Fitting a minibinder to a DUF2949 protein

How does a small protein grip a helical surface where oily and polar side chains lie side by side? This site, on a DUF2949 domain-containing protein from Cyanophyceae, offers tryptophan, phenylalanine, methionine and leucine among hydroxyl, amide and acidic groups. A binder has to cover the nonpolar parts without stranding polar groups away from both water and a partner.

Target sequence: MPSQRQKQLIEFLQTELAVSSEAIAMGLRKAGQTTNLLPMALWQYGLVSTEQLSQIFDWLEEFGPAAP

Starting binder, 91 residues: SGPVAEDVIEVAEYMKERPGIPLDMIEQFFKSAIDVLEEQEATKEELKEIEKLVEELLSLMSEPDRKRLKDVADELFKVIDEEMKKEKKNN

Backbone model:
Amino acid sequence: MPSQRQKQLIEFLQTELAVSSEAIAMGLRKAGQTTNLLPMALWQYGLVSTEQLSQIFDWLEEFGPAAP
Amino acid sequence: SGPVAEDVIEVAEYMKERPGIPLDMIEQFFKSAIDVLEEQEATKEELKEIEKLVEELLSLMSEPDRKRLKDVADELFKVIDEEMKKEKKNN
């Protein structure tokens, strides 16, 4: 099951970027169980555009942890 | 279907400008960039730009973070160098 952070990211993808549930499911399969890899998996497999990826980066900066 | 060399440049630029990107996401970006560059021909100009941006991104990191990324970064630089040799040979 996705973490609280990953649920928030998935909600952003669906509501703000209109990424389909099917694309998100495929991205999760490719990313394995690692939450931080979902955006790159979506991007690498063509499920989000580079512009959409930049919007995800903006989301991470605003709502993500600043420290590792 | 998937990103091309120009997309790699754009993502590297975005990551350089955003301090909050998780390190494991940057690591995956380097791995993805390797795959992109091995699967298609990038121009010499694109390869030099990617090299410059990756060096700049690494220079913004702490020494422990750079060390963690060292192996994948070294592989990416090796792929860039190899692709530049192909570009010269083909031209």
């Amino acid at each position: 099951m996705p973490s609280q952070r990953q649920k928030q990211l998935i909600e952003f993808l669906q509501t703000e970027l209109a990424v389909s549930s099917e694309a998100i499911a495929m991205g999760l399969r490719k990313a394995g169980q690692t939450t931080n890899l979902l955006p790159m998996a979506l991007w690498q497999y063509g499920l989000v555009s580079t512009e959409q990826l930049s919007q995800i980066f903006d989301w991470l900066e605003e709502f993500g942890p600043a420290a590792p | 279907s998937g990103p091309v060399a120009e997309d790699v440049i754009e993502v590297a630029e975005y990551m350089k400008e955003r301090p909050g990107i998780p390190l494991d996401m940057i690591e995956q970006f380097f791995k993805s960039a390797i795959d992109v560059l091995e699967e298609q021909e990038a121009t010499k100009e694109e390869l030099k730009e990617i090299e410059k941006l990756v060096e700049e991104l690494l220079s913004l990191m702490s020494e422990p973070d750079r060390k963690r990324l060292k192996d994948v970064a070294d592989e990416l630089f090796k792929v860039i160098d190899e692709e530049m040799k192909k570009e010269k040979k083909n031209n």

Every structure and outcome here is computed, with effects judged from a model of the interface and none checked by experiment.

At the start, the binder's first helix lies along the target's Trp43, Thr50, Leu53, Ser54 and Phe57, while its second helix meets the target's Leu37, Met40, Trp43 and Gln44. All changes are to the binder. Each trial builds on, and is compared with, the best design so far, called the current lead.

Trial 1. What do p.Gly20Ser and p.Ser32Ala do to the starting design?

Result: Predicted binding is about the same, and neither change is kept. In the second helix, Ala32 lacks the hydroxyl that hydrogen bonds to the target's Gln44, but rests against that residue and Trp43. Loop residue 20 stays at the margin, and the binder's Asp24 loses its hydrogen bond to the target's Asn36. These bonds may be dispensable, or their loss may be offset.

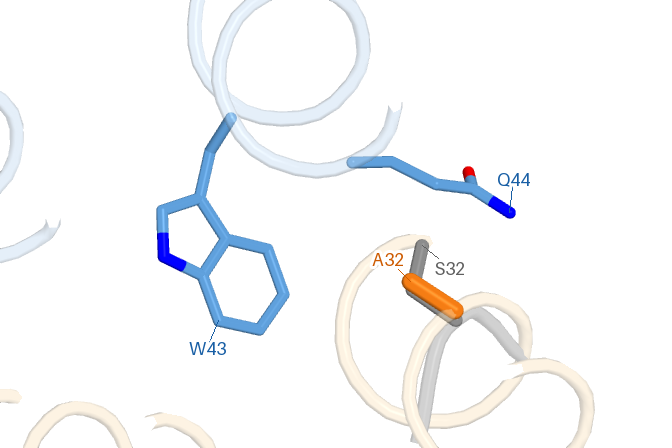
The p.Ser32Ala change beside target Trp43 and Gln44, with the old side chain gray, the new one orange and target residues blue. In every panel, a dashed line is a polar contact in that particular model; a bond that most other predictions lack is treated as absent in the text.

Trial 2. How does the binder fare with p.Glu10Pro and p.Gln28Leu?

Result: It is predicted to bind worse, so both are dropped. Pro10 still meets the target's Thr50, and Leu28 retains the target's Leu37 and Met40. However, the binder's Asp7 and Asp24 lose their hydrogen bonds, and its Val11 leaves the target's Phe57. Proline has no backbone NH to donate and may distort the first helix, though its effect is not isolated.

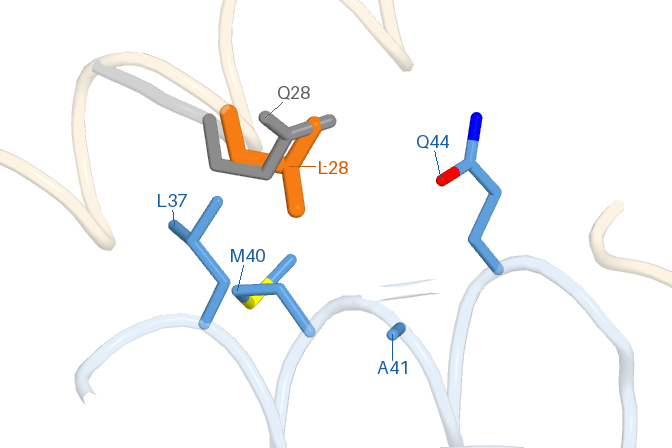
Position 28 with p.Gln28Leu, near target Leu37, Met40, Ala41 and Gln44.

Trial 3. What follows from p.Ile21Leu with p.Val36Ile?

Result: The pair is predicted to boost binding, and this design becomes the current lead. In the loop, Leu21 lies against the target's Phe57 as isoleucine did. In the second helix, Ile36 reaches the target's Trp43, where the shorter valine had no steady contact. The binder's Arg18 also gains contact with the target's Glu61. Better coverage of the aromatic rings is a plausible explanation, but the credit cannot be divided.

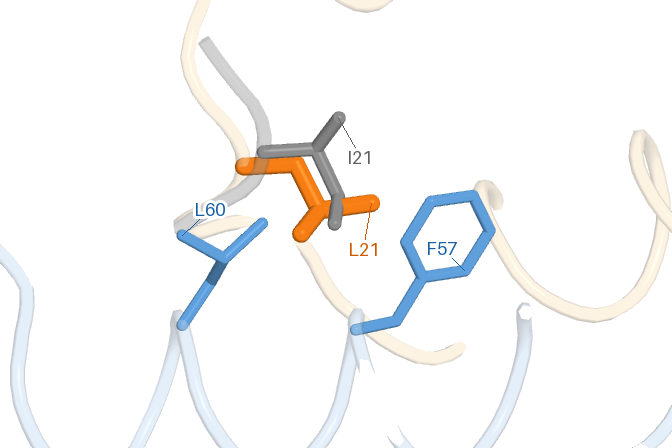
The p.Ile21Leu change with target Phe57 and Leu60.

Trial 4. What is the effect of p.Gln28Trp and p.Asp35His?

Result: Predicted binding hardly moves, and the current lead stands. The large ring of Trp28 keeps the target's Leu37 and Met40, adds Ala31 and Ala41, and hydrogen bonds to Gln44. Further along the helix, His35 gives up the aspartate's bond to that same glutamine. Gain and loss may cancel, or neither may matter much.

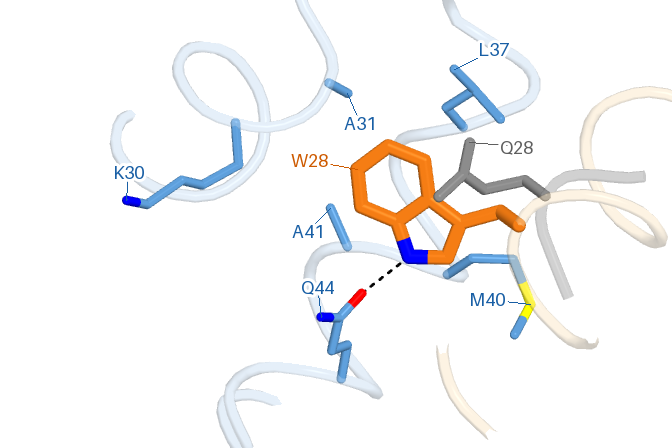
The p.Gln28Trp change among target Ala31, Leu37, Met40, Ala41 and Gln44.

Trial 5. Where do p.Val11Ile and p.Asp35Ala take the design?

Result: Together they are predicted to diminish binding and are discarded. In the first helix, Ile11 keeps valine's contacts with the target's Trp43, Leu53 and Phe57 and adds Thr50. Ala35 cannot hydrogen bond to the target's Gln44, and the binder's Arg18 slips away from the target's Glu61. Since trial 4 tolerated losing Asp35, crowding at position 11 is a reasonable suspicion.

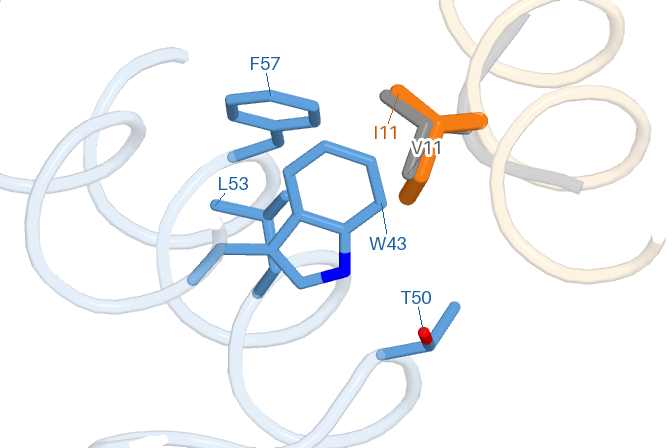
The p.Val11Ile change amid target Trp43, Thr50, Leu53 and Phe57.

Trial 6. What happens with p.Asp7Gly and p.Arg18Asn?

Result: This variant is predicted to bind far worse and is rejected. In the current lead, Asp7 hydrogen bonds to the target's Thr50, while Arg18 forms a salt bridge with the target's Asp58 and leans on Phe57 and Glu61. Glycine has no side chain, and asparagine is short and uncharged, so both polar anchors are presumably lost. The variant cannot be placed reliably on the target, leaving its contacts unknown.

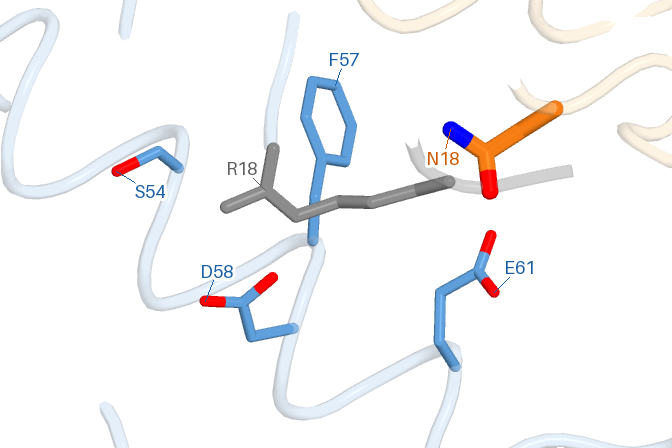
The p.Arg18Asn change with target Ser54, Phe57, Asp58 and Glu61.

Trial 7. How do p.Asp7Ser and p.Ser32Ala compare with the current lead?

Result: The prediction is for worse binding, and neither is retained. Ser7 only grazes the target's Trp43 and Thr50, without aspartate's hydrogen bond. Ala32 still touches the target's Gln44 but no longer bonds to it. Because trial 1 tolerated Ala32, the loss of Asp7 is the likelier cause.

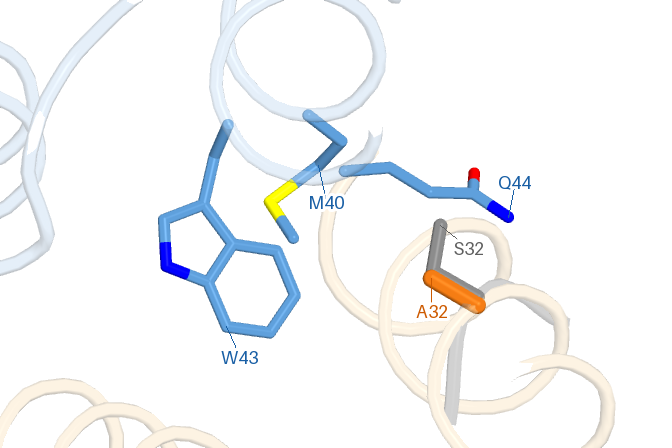
Position 32 with p.Ser32Ala, near target Met40, Trp43 and Gln44.

Trial 8. What comes of combining p.Pro3Arg and p.Val11Ile?

Result: The combination is predicted to diminish binding sharply and is set aside. Near the binder's N terminus, Arg3 keeps proline's contacts with the target's Trp43 and Gln44 and adds hydrogen bonds to the backbone of Trp43 and Val48. Ile11 again reaches the target's Thr50. Yet the binder's Asp7 loses its bond to Thr50, and its Phe29 parts from Trp43, suggesting that the larger side chains displace useful contacts.

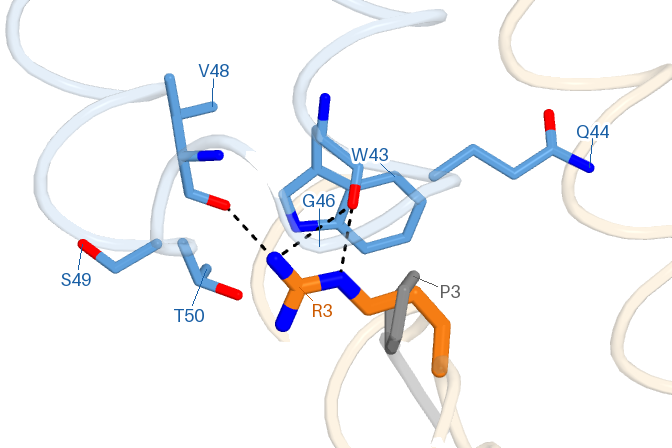
The p.Pro3Arg change near target Trp43, Gln44, Val48 and Thr50.

Trial 9. What is the outcome of p.Pro3Val with p.Leu21Ile?

Result: The design is predicted to bind worse, leaving the current lead in place. Valine meets the target's Trp43 and Gln44 just as proline does, and the restored Ile21 still meets the target's Phe57. The contacts do not explain the decline; proline's rigidity or leucine's shape may matter.

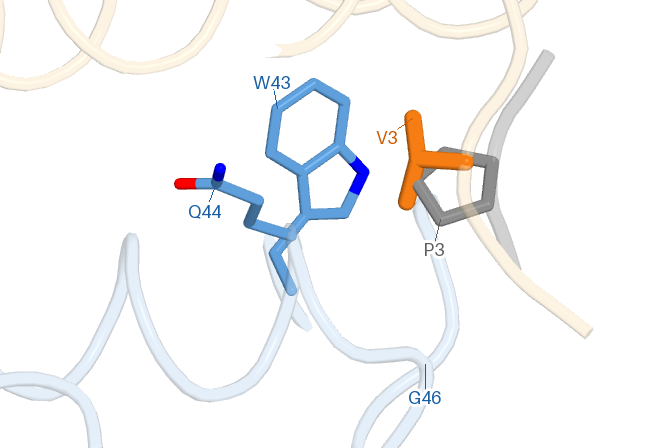
The p.Pro3Val change beside target Trp43, Gln44 and Gly46.

Trial 10. And if p.Leu21Ile is paired with p.Ser1Pro?

Result: These changes are predicted to diminish binding and are not adopted. Residue 1 only skims the target's Gly46 in either form, and residue 21 stays on the target's Phe57. With Ile21 common to this trial and trial 9, leucine, which branches further from the backbone, appears to suit this loop better.

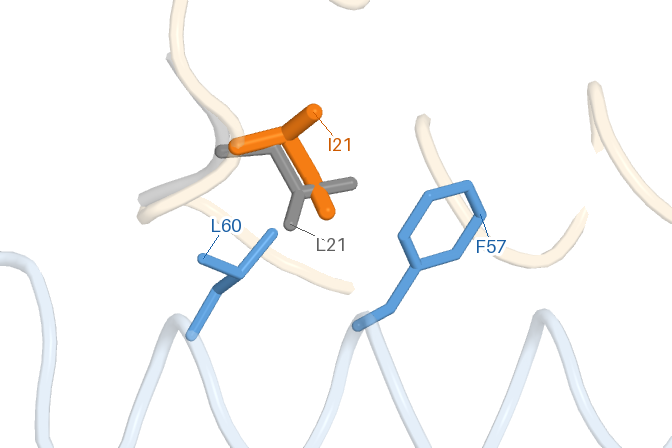
The p.Leu21Ile change next to target Phe57 and Leu60.

Trial 11. What do p.Val8Leu and p.Pro19Val bring?

Result: Worse binding is predicted, so the current lead is unchanged. In the first helix, Leu8 turns a glancing contact with the target's Trp43 into a fuller one, while residue 19 stays at the fringe of the target's Glu61. Nothing in these contacts accounts for the loss, though removing proline could loosen the loop.

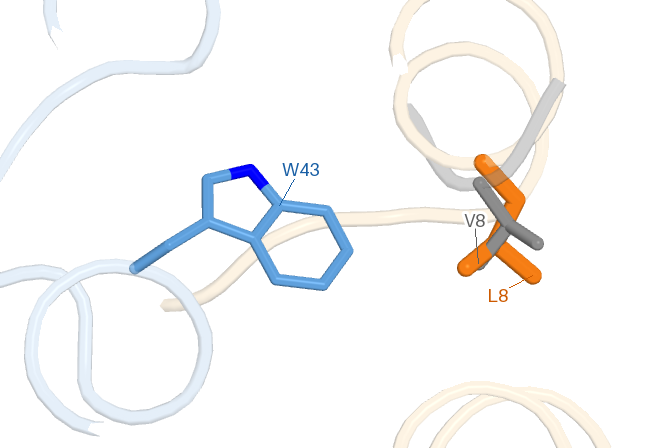
The p.Val8Leu change beside target Trp43.

Trial 12. How does the design respond to p.Pro3Val and p.Glu10Phe?

Result: It is predicted to bind much worse, and both are discarded. Val3 preserves the contacts with the target's Trp43 and Gln44, and Phe10 presses on the target's Thr50, which glutamate only brushes in the current lead. An aromatic ring may be ill suited to this polar edge, although Val3 also features in the decline of trial 9.

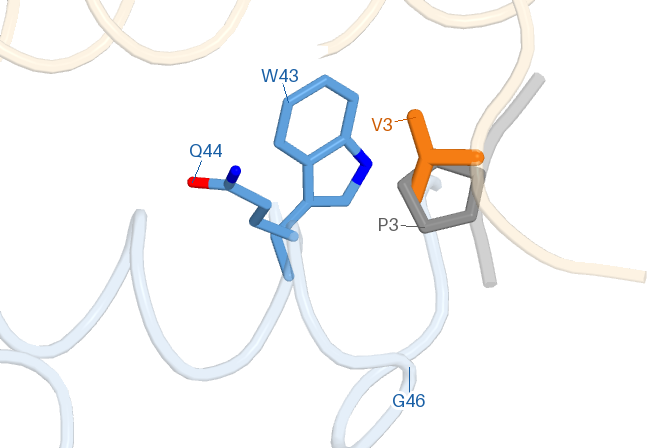
Position 3 with p.Pro3Val, near target Trp43, Gln44 and Gly46.

Trial 13. What happens when p.Tyr14Asp accompanies p.Met15Phe?

Result: The variant is predicted to bind better and becomes the current lead, retaining Leu21 and Ile36. In the first helix, Tyr14 lay against the target's Thr50, Ser54 and Phe57; Asp14 leaves Thr50 but hydrogen bonds to Ser54 and still touches Phe57. Phe15 spans the target's Met40 and Phe57, where methionine reached only Phe57, and the binder's Leu21 gains the target's Glu61. Matching a carboxylate to a hydroxyl and a ring to a nonpolar patch could explain the gain, but neither change is tested alone.

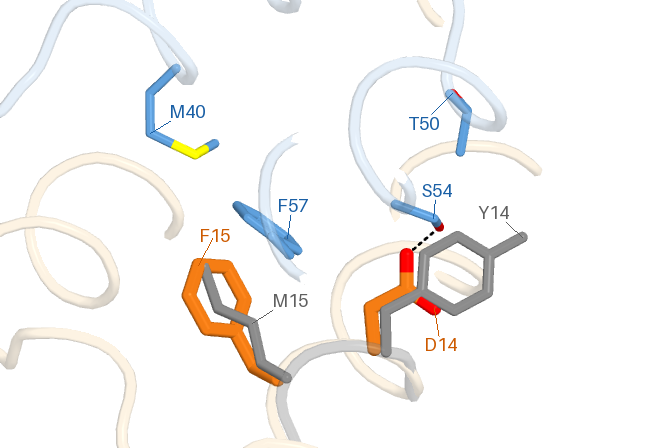
The p.Tyr14Asp and p.Met15Phe changes with target Met40, Thr50, Ser54 and Phe57.

Trial 14. What do p.Pro3Phe and p.Glu10Asn do?

Result: They are predicted to diminish binding and go no further. Phe3 adds the target's Gly46 to Trp43 and Gln44, while the shorter Asn10 draws back from the target's Thr50. The binder's Gln28 gains a hydrogen bond to the target's Gln44 as Asp35 loses one, and Leu21 and Ser32 each lose packing. The interface seems to shift unfavorably, with either change a possible cause.

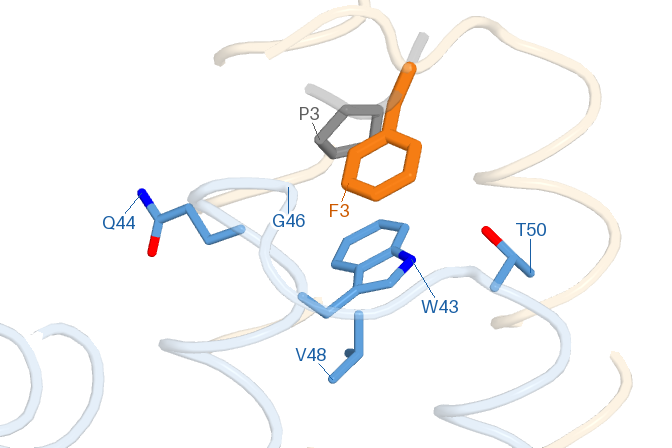
The p.Pro3Phe change near target Trp43, Gln44 and Gly46.

Trial 15. What is the effect of p.Gly20Ser with p.Gln28Ala?

Result: Predicted binding stays level, and neither is carried forward. Ser20 forms a hydrogen bond with the target's Glu61, which glycine scarcely reaches. Ala28 keeps the target's Met40 but is too short for Leu37. Both effects may be small, or they may balance.

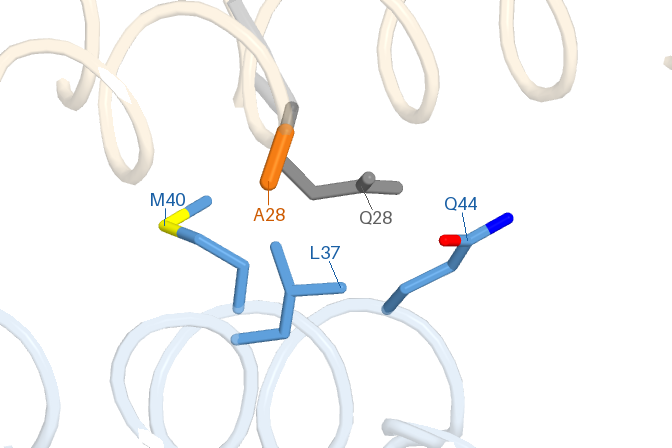
The p.Gln28Ala change with target Leu37, Met40 and Gln44.

Trial 16. What if p.Gln28Ala comes with p.Ser32Ala?

Result: The design is predicted to bind about as well as the current lead, which stays. Ala28 again loses the target's Leu37, and Ala32 loses the hydrogen bond to the target's Gln44. With no new bond to compensate, both interactions appear to contribute little.

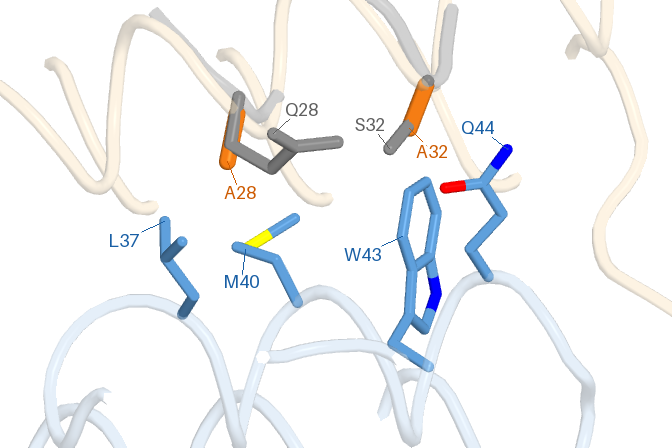
The p.Gln28Ala and p.Ser32Ala changes facing target Leu37, Met40, Trp43 and Gln44.

Trial 17. How do p.Phe15Ile and p.Arg18Leu fare?

Result: This version is predicted to bind worse and is dropped. Ile15 holds the target's Phe57 but no longer reaches Met40. Leu18 keeps the target's Phe57 and Glu61 but, being uncharged, forfeits the salt bridge to Asp58. The binder's Leu21 also leaves Glu61. Both the lost reach and the lost charge may contribute.

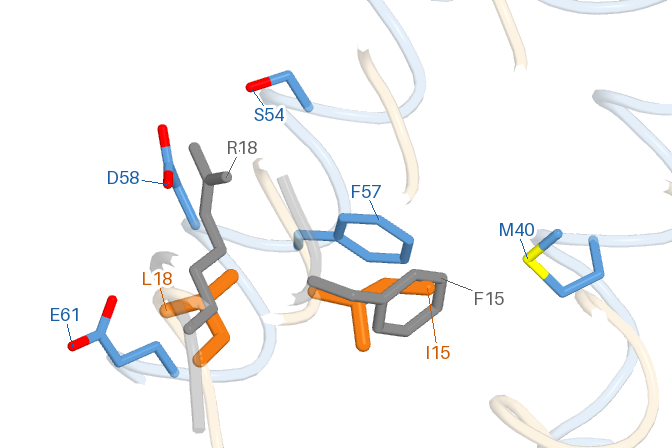
The p.Arg18Leu and p.Phe15Ile changes with target Met40, Phe57, Asp58 and Glu61.

Trial 18. What follows from p.Gly20Ser and p.Asp71Pro?

Result: Predicted binding is essentially unchanged, and neither is kept. Ser20 again hydrogen bonds to the target's Glu61, while residue 71, in the binder's fourth helix, has no steady target contact in either form. A bond at the rim may gain little because water satisfies the same groups.

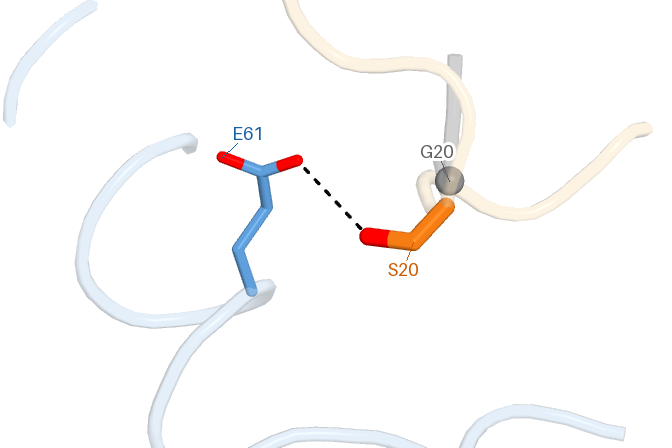
The p.Gly20Ser change beside target Glu61.

The best design overall comes from trial 13. It carries p.Tyr14Asp, p.Met15Phe, p.Ile21Leu and p.Val36Ile, has a confidently modelled interface, and is predicted to bind far better than the start.

Final sequence: SGPVAEDVIEVAEDFKERPGLPLDMIEQFFKSAIDILEEQEATKEELKEIEKLVEELLSLMSEPDRKRLKDVADELFKVIDEEMKKEKKNN

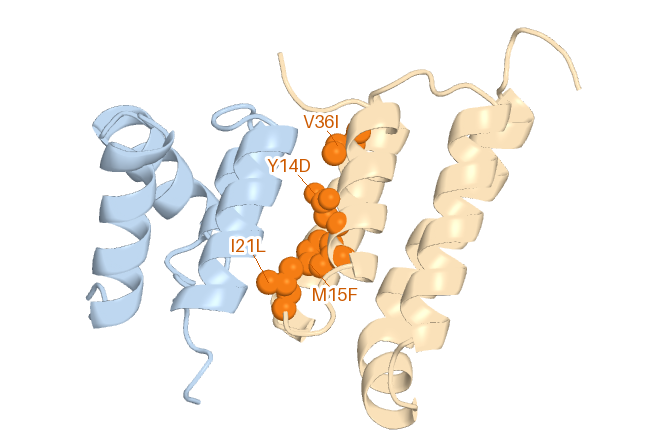
The whole final complex, with the target pale blue, the binder pale orange and side chains that differ from the start as orange spheres.

For this target, the predictions favor well-fitted nonpolar side chains over its Met40, Trp43 and Phe57. On the binder, that means compact Val11 between the two rings, aromatic Phe15 across Met40 and Phe57, Leu21 on Phe57, and Pro3 and Ile36 on Trp43. The binder's Met25 and Phe29 complete this core but are never varied.

Around the core, the predictions favor specific polar partners: Asp7 for the target's Thr50, Asp14 for its Ser54 and positively charged Arg18 for its Asp58. Binder positions 20, 28 and 32 look more forgiving.

Since changes always come in pairs, these preferences are inferences. The predictions argue against replacing the binder's Pro3 or Glu10, putting isoleucine at 11 or 21, and removing Asp7 or Arg18. They also argue against adding bulk simply to touch more of the target, since several variants gain contacts yet are predicted to bind no better, or worse.